One acidic residue, an aspartate, stands out in a helical patch of this target that otherwise offers mostly leucine, aromatic and small side chains, with a few basic residues around them. The target is the signal transduction histidine kinase subgroup 3 dimerisation and phosphoacceptor domain-containing protein from Bacteroidota, and the binder is a 63-residue minibinder. Every structure here is a model, and every effect on binding is a prediction drawn from such models, not a measurement.

Target sequence: MIARTIDEVISALEEIIQDCIRTNNRAGYFAMVYYCTTLRVKKDILLNNFEDGPRMERFDVLFANYYLRAWHQWQAGKPTAAAWEIVFETAAHLPAVLMQHLLLGMNAHINLDLGTTAVETMRDGRLPDIRRDFNSINTILGAMIDKVQENIGRVSPLMGLLDLHARNRDELLVQFSINLARDGAWRFAEDLHDKVGADYQTCLAARDNCIAQLGKNLASPRGFLLKYTLKAIRATERLAPGEIINILKVI
Starting binder: MKLKEFLKKLKKMLDNPPNYTPEELKKIVKEIKKYLKEAGSSGFDTEEVMFEFIKVLLDKFAD

This is the structural model for those sequences.
Amino acid sequence: MIARTIDEVISALEEIIQDCIRTNNRAGYFAMVYYCTTLRVKKDILLNNFEDGPRMERFDVLFANYYLRAWHQWQAGKPTAAAWEIVFETAAHLPAVLMQHLLLGMNAHINLDLGTTAVETMRDGRLPDIRRDFNSINTILGAMIDKVQENIGRVSPLMGLLDLHARNRDELLVQFSINLARDGAWRFAEDLHDKVGADYQTCLAARDNCIAQLGKNLASPRGFLLKYTLKAIRATERLAPGEIINILKVI
Amino acid sequence: MKLKEFLKKLKKMLDNPPNYTPEELKKIVKEIKKYLKEAGSSGFDTEEVMFEFIKVLLDKFAD
């Protein structure tokens, strides 16, 4: 359940991915991208590309356990972070396109979990010391999304319809920006770092509720033109979710 | 080209062939973008024109 090493994280993600492939669960889209991200983090640790590799292994395990815990709580019908509940609820019940599912996972994990993890990793240290490696994790996550964007036409062939009207693109993409999410996550970490007990839990819950609201907006954007554009894109995502998950692996 | 004529062209493209590959669907998007760029130069209401295209696509592909 709770991973203790990056290899246990990888194995846990593989199990989730195989379950999602078998059940055609769209939650597997983010799980696969995150799995690929985790493999790249392990590689960069082995190549000494982080300032503090051992710290970043501890960081990555803590970071992944927020996702793994949320997944298992959801599967068991138990309460979990509101931001993650939006991700899993959308995967189960809403007609969102591939990119929406990925952005929802990125929203929950970057805007909520990343800063929280930085605080936990640096509990007995100085938060600024992890800033560069913290930014590197966000860069890796962003690169995986960029790779998906380059190949999205195989899964979402009408995705280019979003570009027909700048407002459509802006309404979807303005709600999530990798760089704004990273900067916001760091400011959240700074806000949380010196808090303990009830103050810590109150700060975390307030952030979670804010990020969940952003997730709701990503999952069901306002605007009739954007709504119908996404419906058209979704109608031509003809591959089964399990097939899409496998396509995402070759990133 | 007038909107009515382009909508007929679009419907024909979607009917022939009836089973589309992702590459063929991406080509349809390119044709729509090209038309909108030309129509925007003529002062058309782009949002209304885009709703017409979306309706045609939904009629073809949505259940």
């Amino acid at each position: 359940m709770i991973a203790r090493t990056i290899d246990e994280v990888i194995s846990a993600l593989e199990e989730i991915i195989q379950d999602c492939i078998r059940t055609n669960n769209r939650a597997g889209y983010f799980a696969m991208v995150y799995y690929c991200t985790t493999l790249r983090v392990k590689k960069d640790i082995l190549l000494n590309n982080f300032e503090d590799g051992p710290r970043m292994e501890r960081f990555d395990v803590l970071f992944a356990n927020y996702y793994l815990r949320a997944w298992h709580q959801w599967q068991a019908g138990k309460p979990t972070a509101a931001a993650w509940e939006i991700v899993f609820e959308t995967a189960a019940h809403l007609p969102a396109v591939l990119m929406q599912h990925l952005l929802l996972g990125m929203n929950a994990h970057i805007n909520l979990d990343l800063g929280t993890t930085a605080v936990e990793t640096m509990r007995d240290g100085r938060l600024p010391d992890i800033r560069r490696d913290f930014n590197s994790i966000n860069t890796i996550l962003g690169a995986m999304i960029d790779k998906v964007q380059e190949n999205i036409g195989r899964v979402s062939p009408l995705m280019g319809l979003l570009d027909l009207h700048a407002r459509n693109r802006d309404e979807l993409l303005v709600q999530f920006s990798i760089n704004l999410a990273r900067d916001g996550a760091w400011r959240f970490a700074e806000d949380l770092h010196d808090k303990v007990g009830a103050d810590y839990q109150t700060c975390l819950a307030a952030r979670d509720n804010c990020i969940a609201q952003l997730g709701k907006n990503l999952a069901s954007p306002r605007g009739f033109l954007l709504k119908y554009t996404l419906k058209a894109i979704r109608a031509t995502e003809r591959l089964a979710p399990g097939e899409i998950i496998n396509i995402l692996k070759v990133i | 080209m007038k909107l009515k004529e382009f909508l007929k062209k679009l419907k024909k493209m979607l009917d022939n062939p009836p089973n589309y590959t992702p590459e063929e669907l991406k080509k349809i998007v390119k044709e729509i973008k090209k038309y909108l760029k030309e129509a925007g130069s003529s002062g058309f209401d782009t949002e209304e024109v885009m709703f017409e295209f979306i309706k045609v696509l939904l009629d073809k592909f949505a259940d």

The aspartate is the target's Asp163. In the starting model the binder's Lys33 forms a salt bridge with it. Around that pair, the binder's second helix lays Leu25, Lys26, Val29, Ile32 and Leu36 along the target's Gly153 to Leu164 stretch. Its third helix sets Glu47, Met50, Phe51, Ile54, Leu58 and Phe61 against the target's helix from Phe224 to Thr236. This starting binder is the first reference.

The first design carries Y20D, L57M and F61S. In the reference, binder Tyr20 lightly touches the target's Arg238, Leu57 grazes target Leu158, Leu161 and Ala232, and Phe61 packs on target Thr236. The design is far less likely to bind, by the model, and the reference stays. The binder no longer settles into a trustworthy position, so there are no new contacts to read. Serine's loss of the aromatic surface at 61 may contribute, but the three swaps can't be separated.

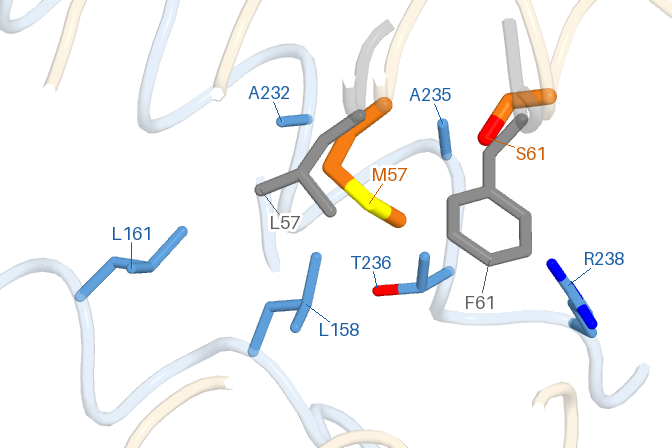
Close-up of L57M and F61S, with the old side chains gray, the new ones orange and target residues including Leu158, Ala232 and Thr236 blue. Dashes in these pictures mark polar contacts in a single prediction; the text goes by what most predictions agree on, which may be fewer bonds.

Next come P22K, E47N and L57K. Binder Pro22 sits lightly against target Gly153, Arg154 and Pro157, Glu47 packs on target Leu225, and Leu57 has the glancing contacts already described. By the model this is a far poorer predicted binder, and it is set aside. Again no reliable placement emerges. Two new lysines bring positive charge to a largely greasy surface with basic residues nearby, which is a plausible cost.

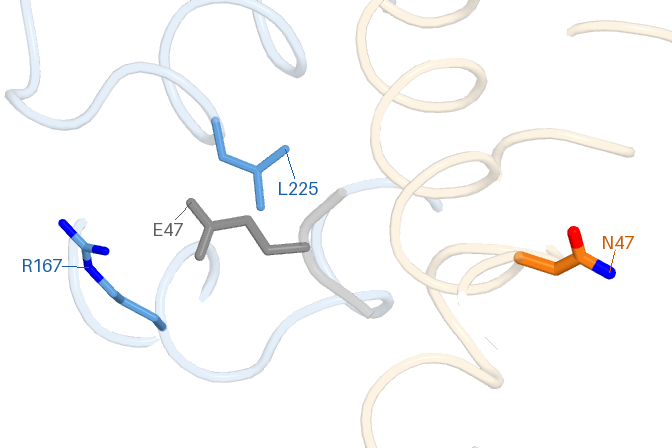
Close-up of E47N, laid onto the earlier design's pose, with the target's Arg167 and Leu225.

The next design combines V29A, E47D and I54L. Binder Val29 packs on target Leu158, Gly160 and Leu161, Glu47 on target Leu225, and Ile54 on target Tyr228 and Thr229. This is a better predicted binder, and all three swaps carry forward into a new reference. Ala29 keeps Leu158 and Leu161 but gives up Gly160, while Asp47 and Leu54 keep their predecessors' partners. The contacts don't explain the gain, nor show which swap matters.

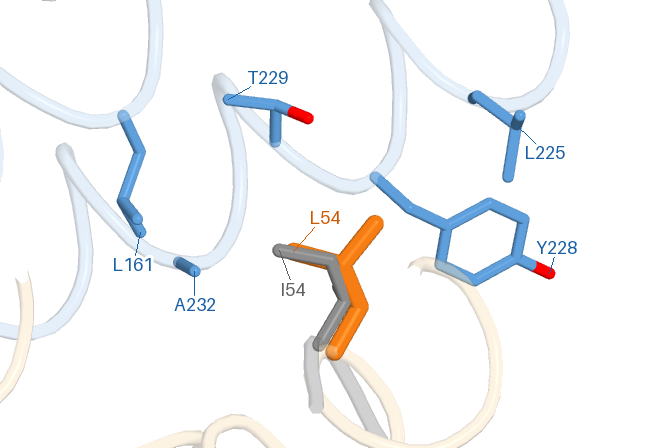
Close-up of I54L beside the target's Leu161, Leu225, Tyr228, Thr229 and Ala232.

L25I, L36Y and L54V follow. In the reference, binder Leu25 packs on target Pro157, Leu158 and Thr236, Leu36 on target Leu164, and Leu54 on target Tyr228 and Thr229. The design is less likely to bind, by the model, so the reference holds. All three new side chains keep the same partners. Contacts alone therefore don't account for the drop; valine's smaller size at 54 may fill the space less well.

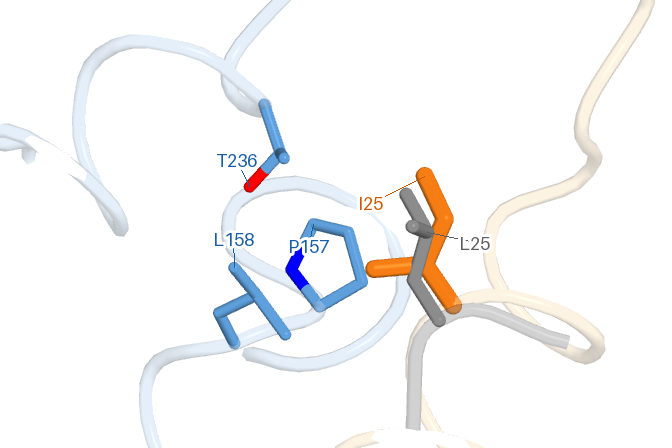
Close-up of L25I with the target's Pro157, Leu158 and Thr236.

Now K33V, L54N and A62F are tried together. Binder Lys33 packs on target Gly160 and Leu164 and pairs with Asp163, Leu54 holds target Tyr228 and Thr229, and Ala62 only brushes target Ala235. The prediction is far poorer, and none of these swaps is kept. Val33 still packs on target Leu161, Asp163 and Leu164, but cannot form the salt bridge. Asn54 moves to target Leu225, Phe62 just grazes target Tyr228, and the whole pose shifts. Losing the charge pair is a likely part of the cost, though the polar swap at 54 may matter too.

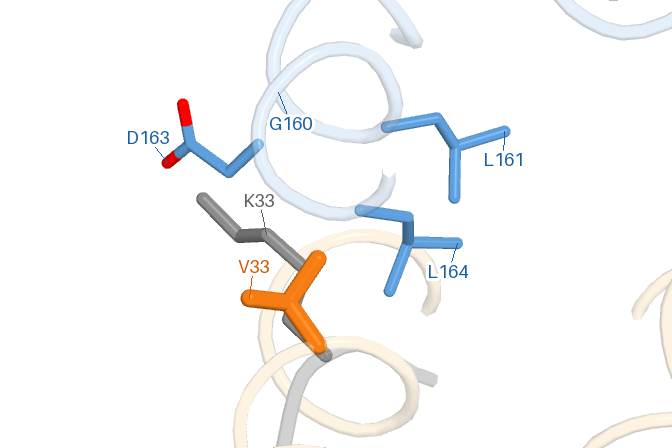
Close-up of K33V with the target's Gly160, Leu161, Asp163 and Leu164.

P18E, D47M and F61K make up the next design. Binder Pro18 has no steady contact with the target, Asp47 packs on target Leu225, and Phe61 now reaches target Ala235 as well as Thr236. By the model, binding becomes far less likely, and the reference is unchanged. The interface can't be placed with confidence. Lysine at 61 replaces an aromatic ring with a flexible charged chain, a reasonable suspect but not an isolated one.

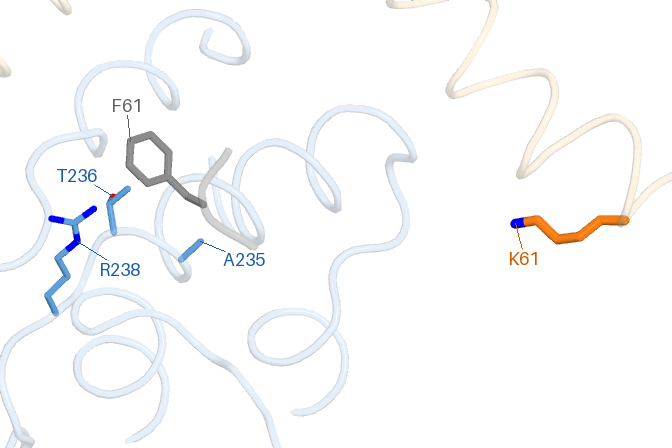
Close-up of F61K, laid onto the earlier design's pose, with the target's Ala235, Thr236 and Arg238.

Another design brings P22Q, L57Y and F61T. In the reference, binder Pro22 packs on target Pro157, Leu57 skims target Leu158, Leu161 and Ala232, and Phe61 covers target Ala235 and Thr236. It is a far poorer predicted binder and is not carried on. No dependable contacts remain to compare. Glutamine and threonine both make greasy positions more polar, which may weaken the packing.

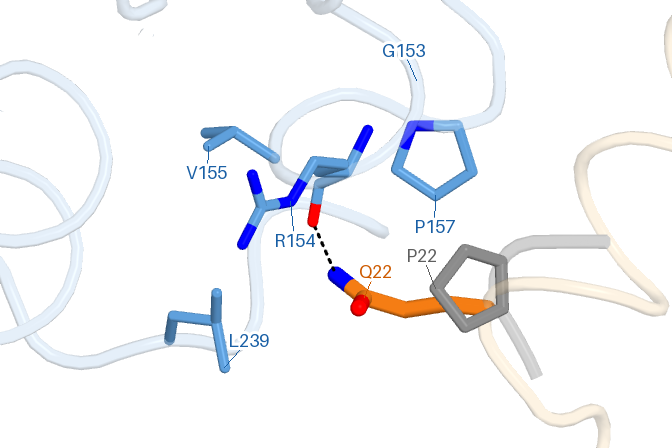
Close-up of P22Q near target residues including Gly153, Arg154 and Pro157.

F51Y, L57D and F61L are next. Binder Phe51 packs on target Phe224, Leu225 and Tyr228; Leu57 and Phe61 have the contacts just given. The model rates this design far less likely to bind, and the reference remains. Its placement is too uncertain to interpret. An aspartate at 57 would put a negative charge beside target leucines, the clearest chemical mismatch among the three.

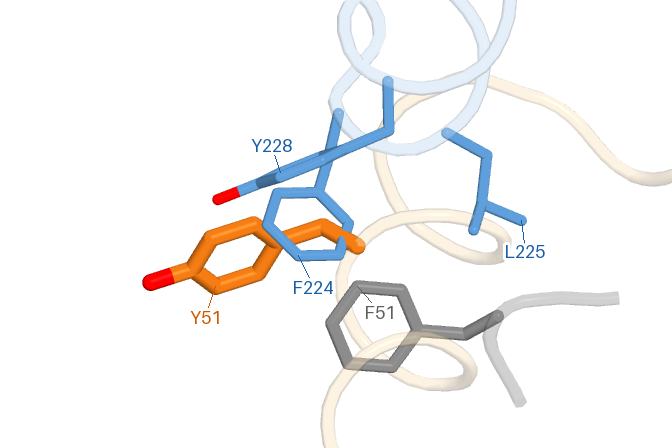
Close-up of F51Y, laid onto the earlier design's pose, with the target's Phe224, Leu225 and Tyr228.

The next set is D47E, M50F and F61L. Binder Asp47 packs on target Leu225, Met50 on target Leu164, His165 and Leu225, and Phe61 on target Ala235 and Thr236. This is a poorer predicted binder, though not drastically so, and it is dropped. Glu47 and Phe50 keep their partners, while Leu61 retains Thr236 but loses Ala235. Leucine's lack of an aromatic ring may explain that narrower contact.

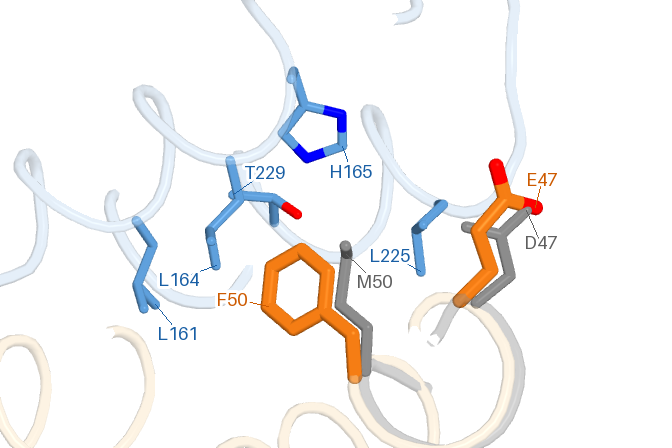
Close-up of M50F and D47E with target residues including Leu164, His165 and Leu225.

K26I, A29Y and L58D come together next. Binder Lys26 packs on target Pro157, Ala29 on target Leu158 and Leu161, and Leu58 on target Tyr228, Lys231 and Ala232. The outcome is a far poorer predicted binder, and the reference stands. Ile26 keeps Pro157, and Tyr29 trades Leu158 for Gly160 and Leu164. Asp58 gains a salt bridge with target Lys231 but loses its packing on Tyr228 and Ala232, while Lys33 loses its own bridge to Asp163. The new charge pair apparently doesn't repay what goes missing.

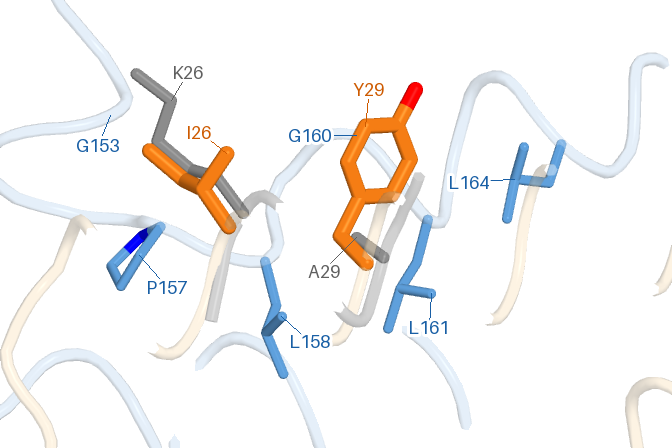
Close-up of A29Y and K26I with target residues including Pro157, Leu158, Gly160 and Leu161.

Y20F, P22I and L25Q form the next design. Binder Tyr20 has no steady contact in the reference, Pro22 packs on target Pro157, and Leu25 bridges target Pro157, Leu158 and Thr236. By the model it is far less likely to bind, and nothing is carried forward. Phe20 and Ile22 make no steady contact, Gln25 keeps only Pro157, and Lys26 loses Pro157 too. Glutamine's polarity is a likely handicap in this greasy contact.

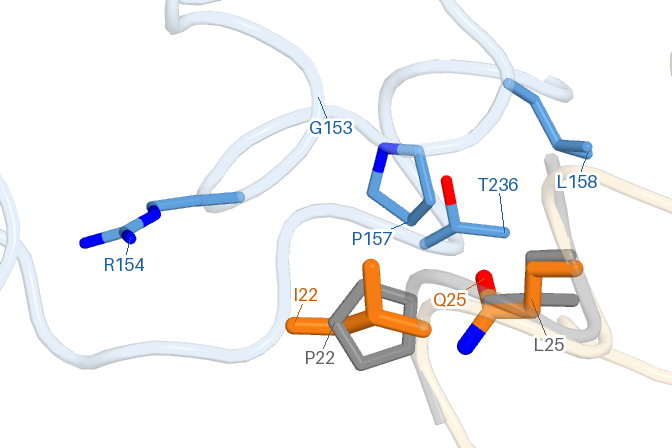
Close-up of L25Q and P22I with target residues including Pro157, Leu158 and Thr236.

Then P22L, L25T and L58E are tested. These replace the same Pro22 and Leu25 contacts, along with Leu58's packing on target Tyr228, Lys231 and Ala232. The design is a poorer predicted binder, and the reference is kept. The pose shifts: Leu22 packs on target Ile152, Thr25 hydrogen-bonds to the backbone of target Gly160, and Glu58 touches only Lys231. Lys26 takes up the salt bridge to Asp163 that Lys33 gives up. New polar contacts may not make up for the lost greasy packing.

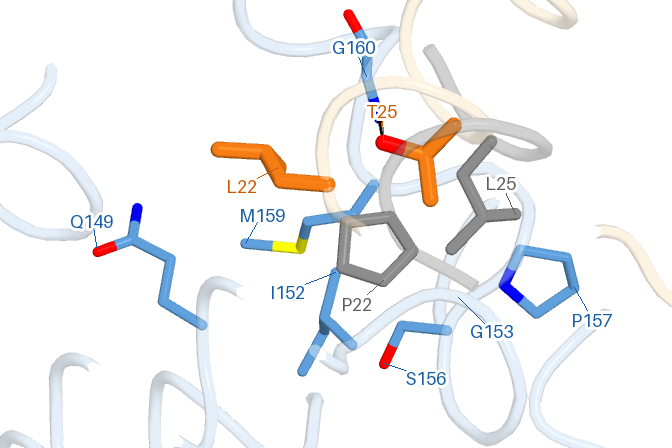
Close-up of L25T and P22L, with the old binder laid onto the new pose, near target residues including Ile152, Pro157 and Gly160.

P22D, L58W and F61Y revisit three contact positions: binder Pro22 on target Pro157, Leu58 on Tyr228, Lys231 and Ala232, and Phe61 on Ala235 and Thr236. Binding is far less likely, by the model, so the reference holds. The binder has no reliable position. Tryptophan's bulk at 58 may be hard to fit, but the other swaps could be equally responsible.

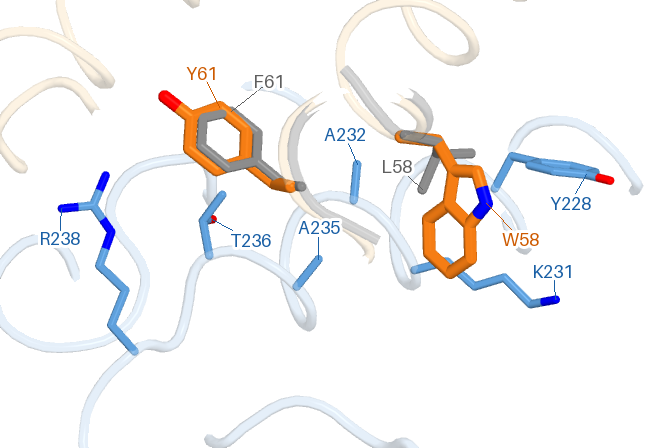
Close-up of L58W and F61Y with target residues including Tyr228, Lys231, Ala235 and Thr236.

The next design pairs N19D with A29V and L54M. Binder Asn19 has no steady target contact, Ala29 packs on target Leu158 and Leu161, and Leu54 on target Tyr228 and Thr229. It proves a far poorer predicted binder and goes no further. Val29 regains Gly160 and Met54 adds Leu161, while Lys26 loses Pro157. The listed contacts don't explain so large a fall, a reminder that more contacts need not mean better predicted binding.

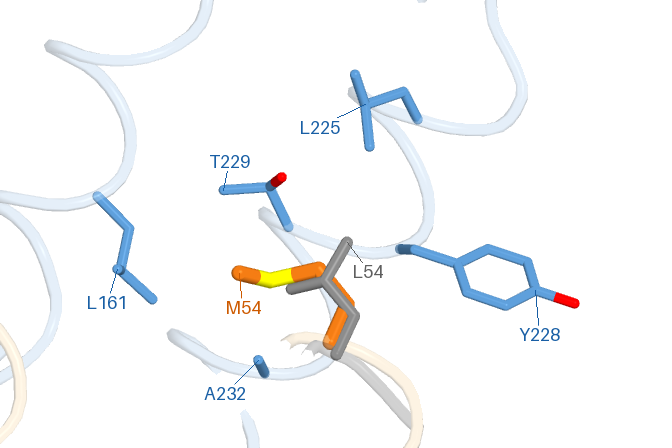
Close-up of L54M with target residues including Leu161, Tyr228 and Thr229.

M13R, L36I and G40A are also tried as a set. Neither binder Met13 nor Gly40 has a steady target contact, and Leu36 packs on target Leu164. This is a better predicted binder, and its three swaps join the reference. Ile36 still packs on Leu164, and positions 13 and 40 remain off the interface. The gain may therefore lie partly in the binder itself, since alanine generally suits a helix better than glycine, but no swap is isolated.

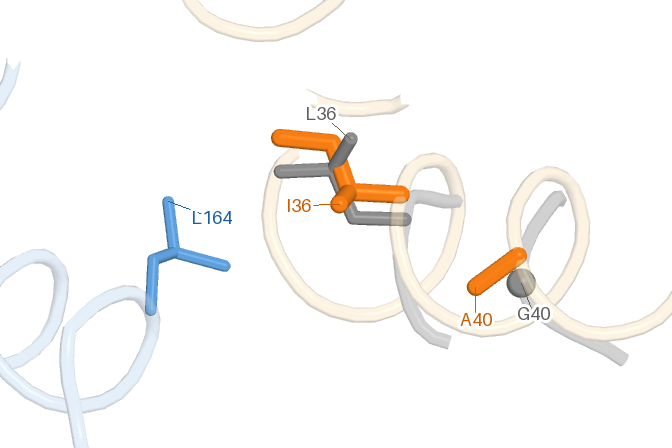
Close-up of L36I and G40A with the target's Leu164.

This reference is the overall best, far better by prediction than the starting binder. It carries M13R, V29A, L36I, G40A, E47D and I54L.

Final binder: MKLKEFLKKLKKRLDNPPNYTPEELKKIAKEIKKYIKEAASSGFDTDEVMFEFLKVLLDKFAD

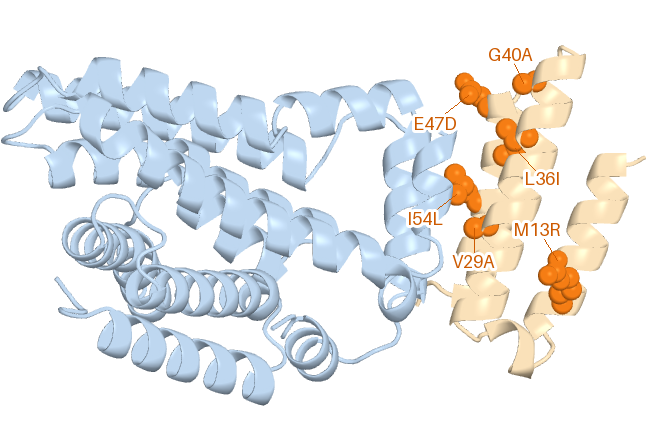
The whole final complex, with the target pale blue, the binder pale orange and the side chains that differ from the start shown as orange spheres.

What this target wants, as far as the predictions go, is a greasy two-helix face with one well-placed positive charge. On the binder's second helix, they favor leucine at 25 against target Pro157, Leu158 and Thr236, a small alanine at 29, and isoleucine at 36 against Leu164. Lysine at 33 suits Asp163; the one design that replaces it fares far worse, though in company. Proline at 22 is also the safer choice, as every set that changes it does worse.

On the third helix, the predictions favor phenylalanine at 51 and 61, and leucine at 54, 57 and 58. Methionine at 50 and aspartate at 47 belong to the best version, but the evidence for each is thin. Avoid placing charged or polar groups at 57, 58 and 61, and don't count on a new salt bridge to Lys231 to replace leucine's packing. Similar greasy residues aren't automatically interchangeable either: valine and methionine at 54 both appear in poorer designs. Because the swaps always come in threes, these are preferences to test one at a time, not settled rules.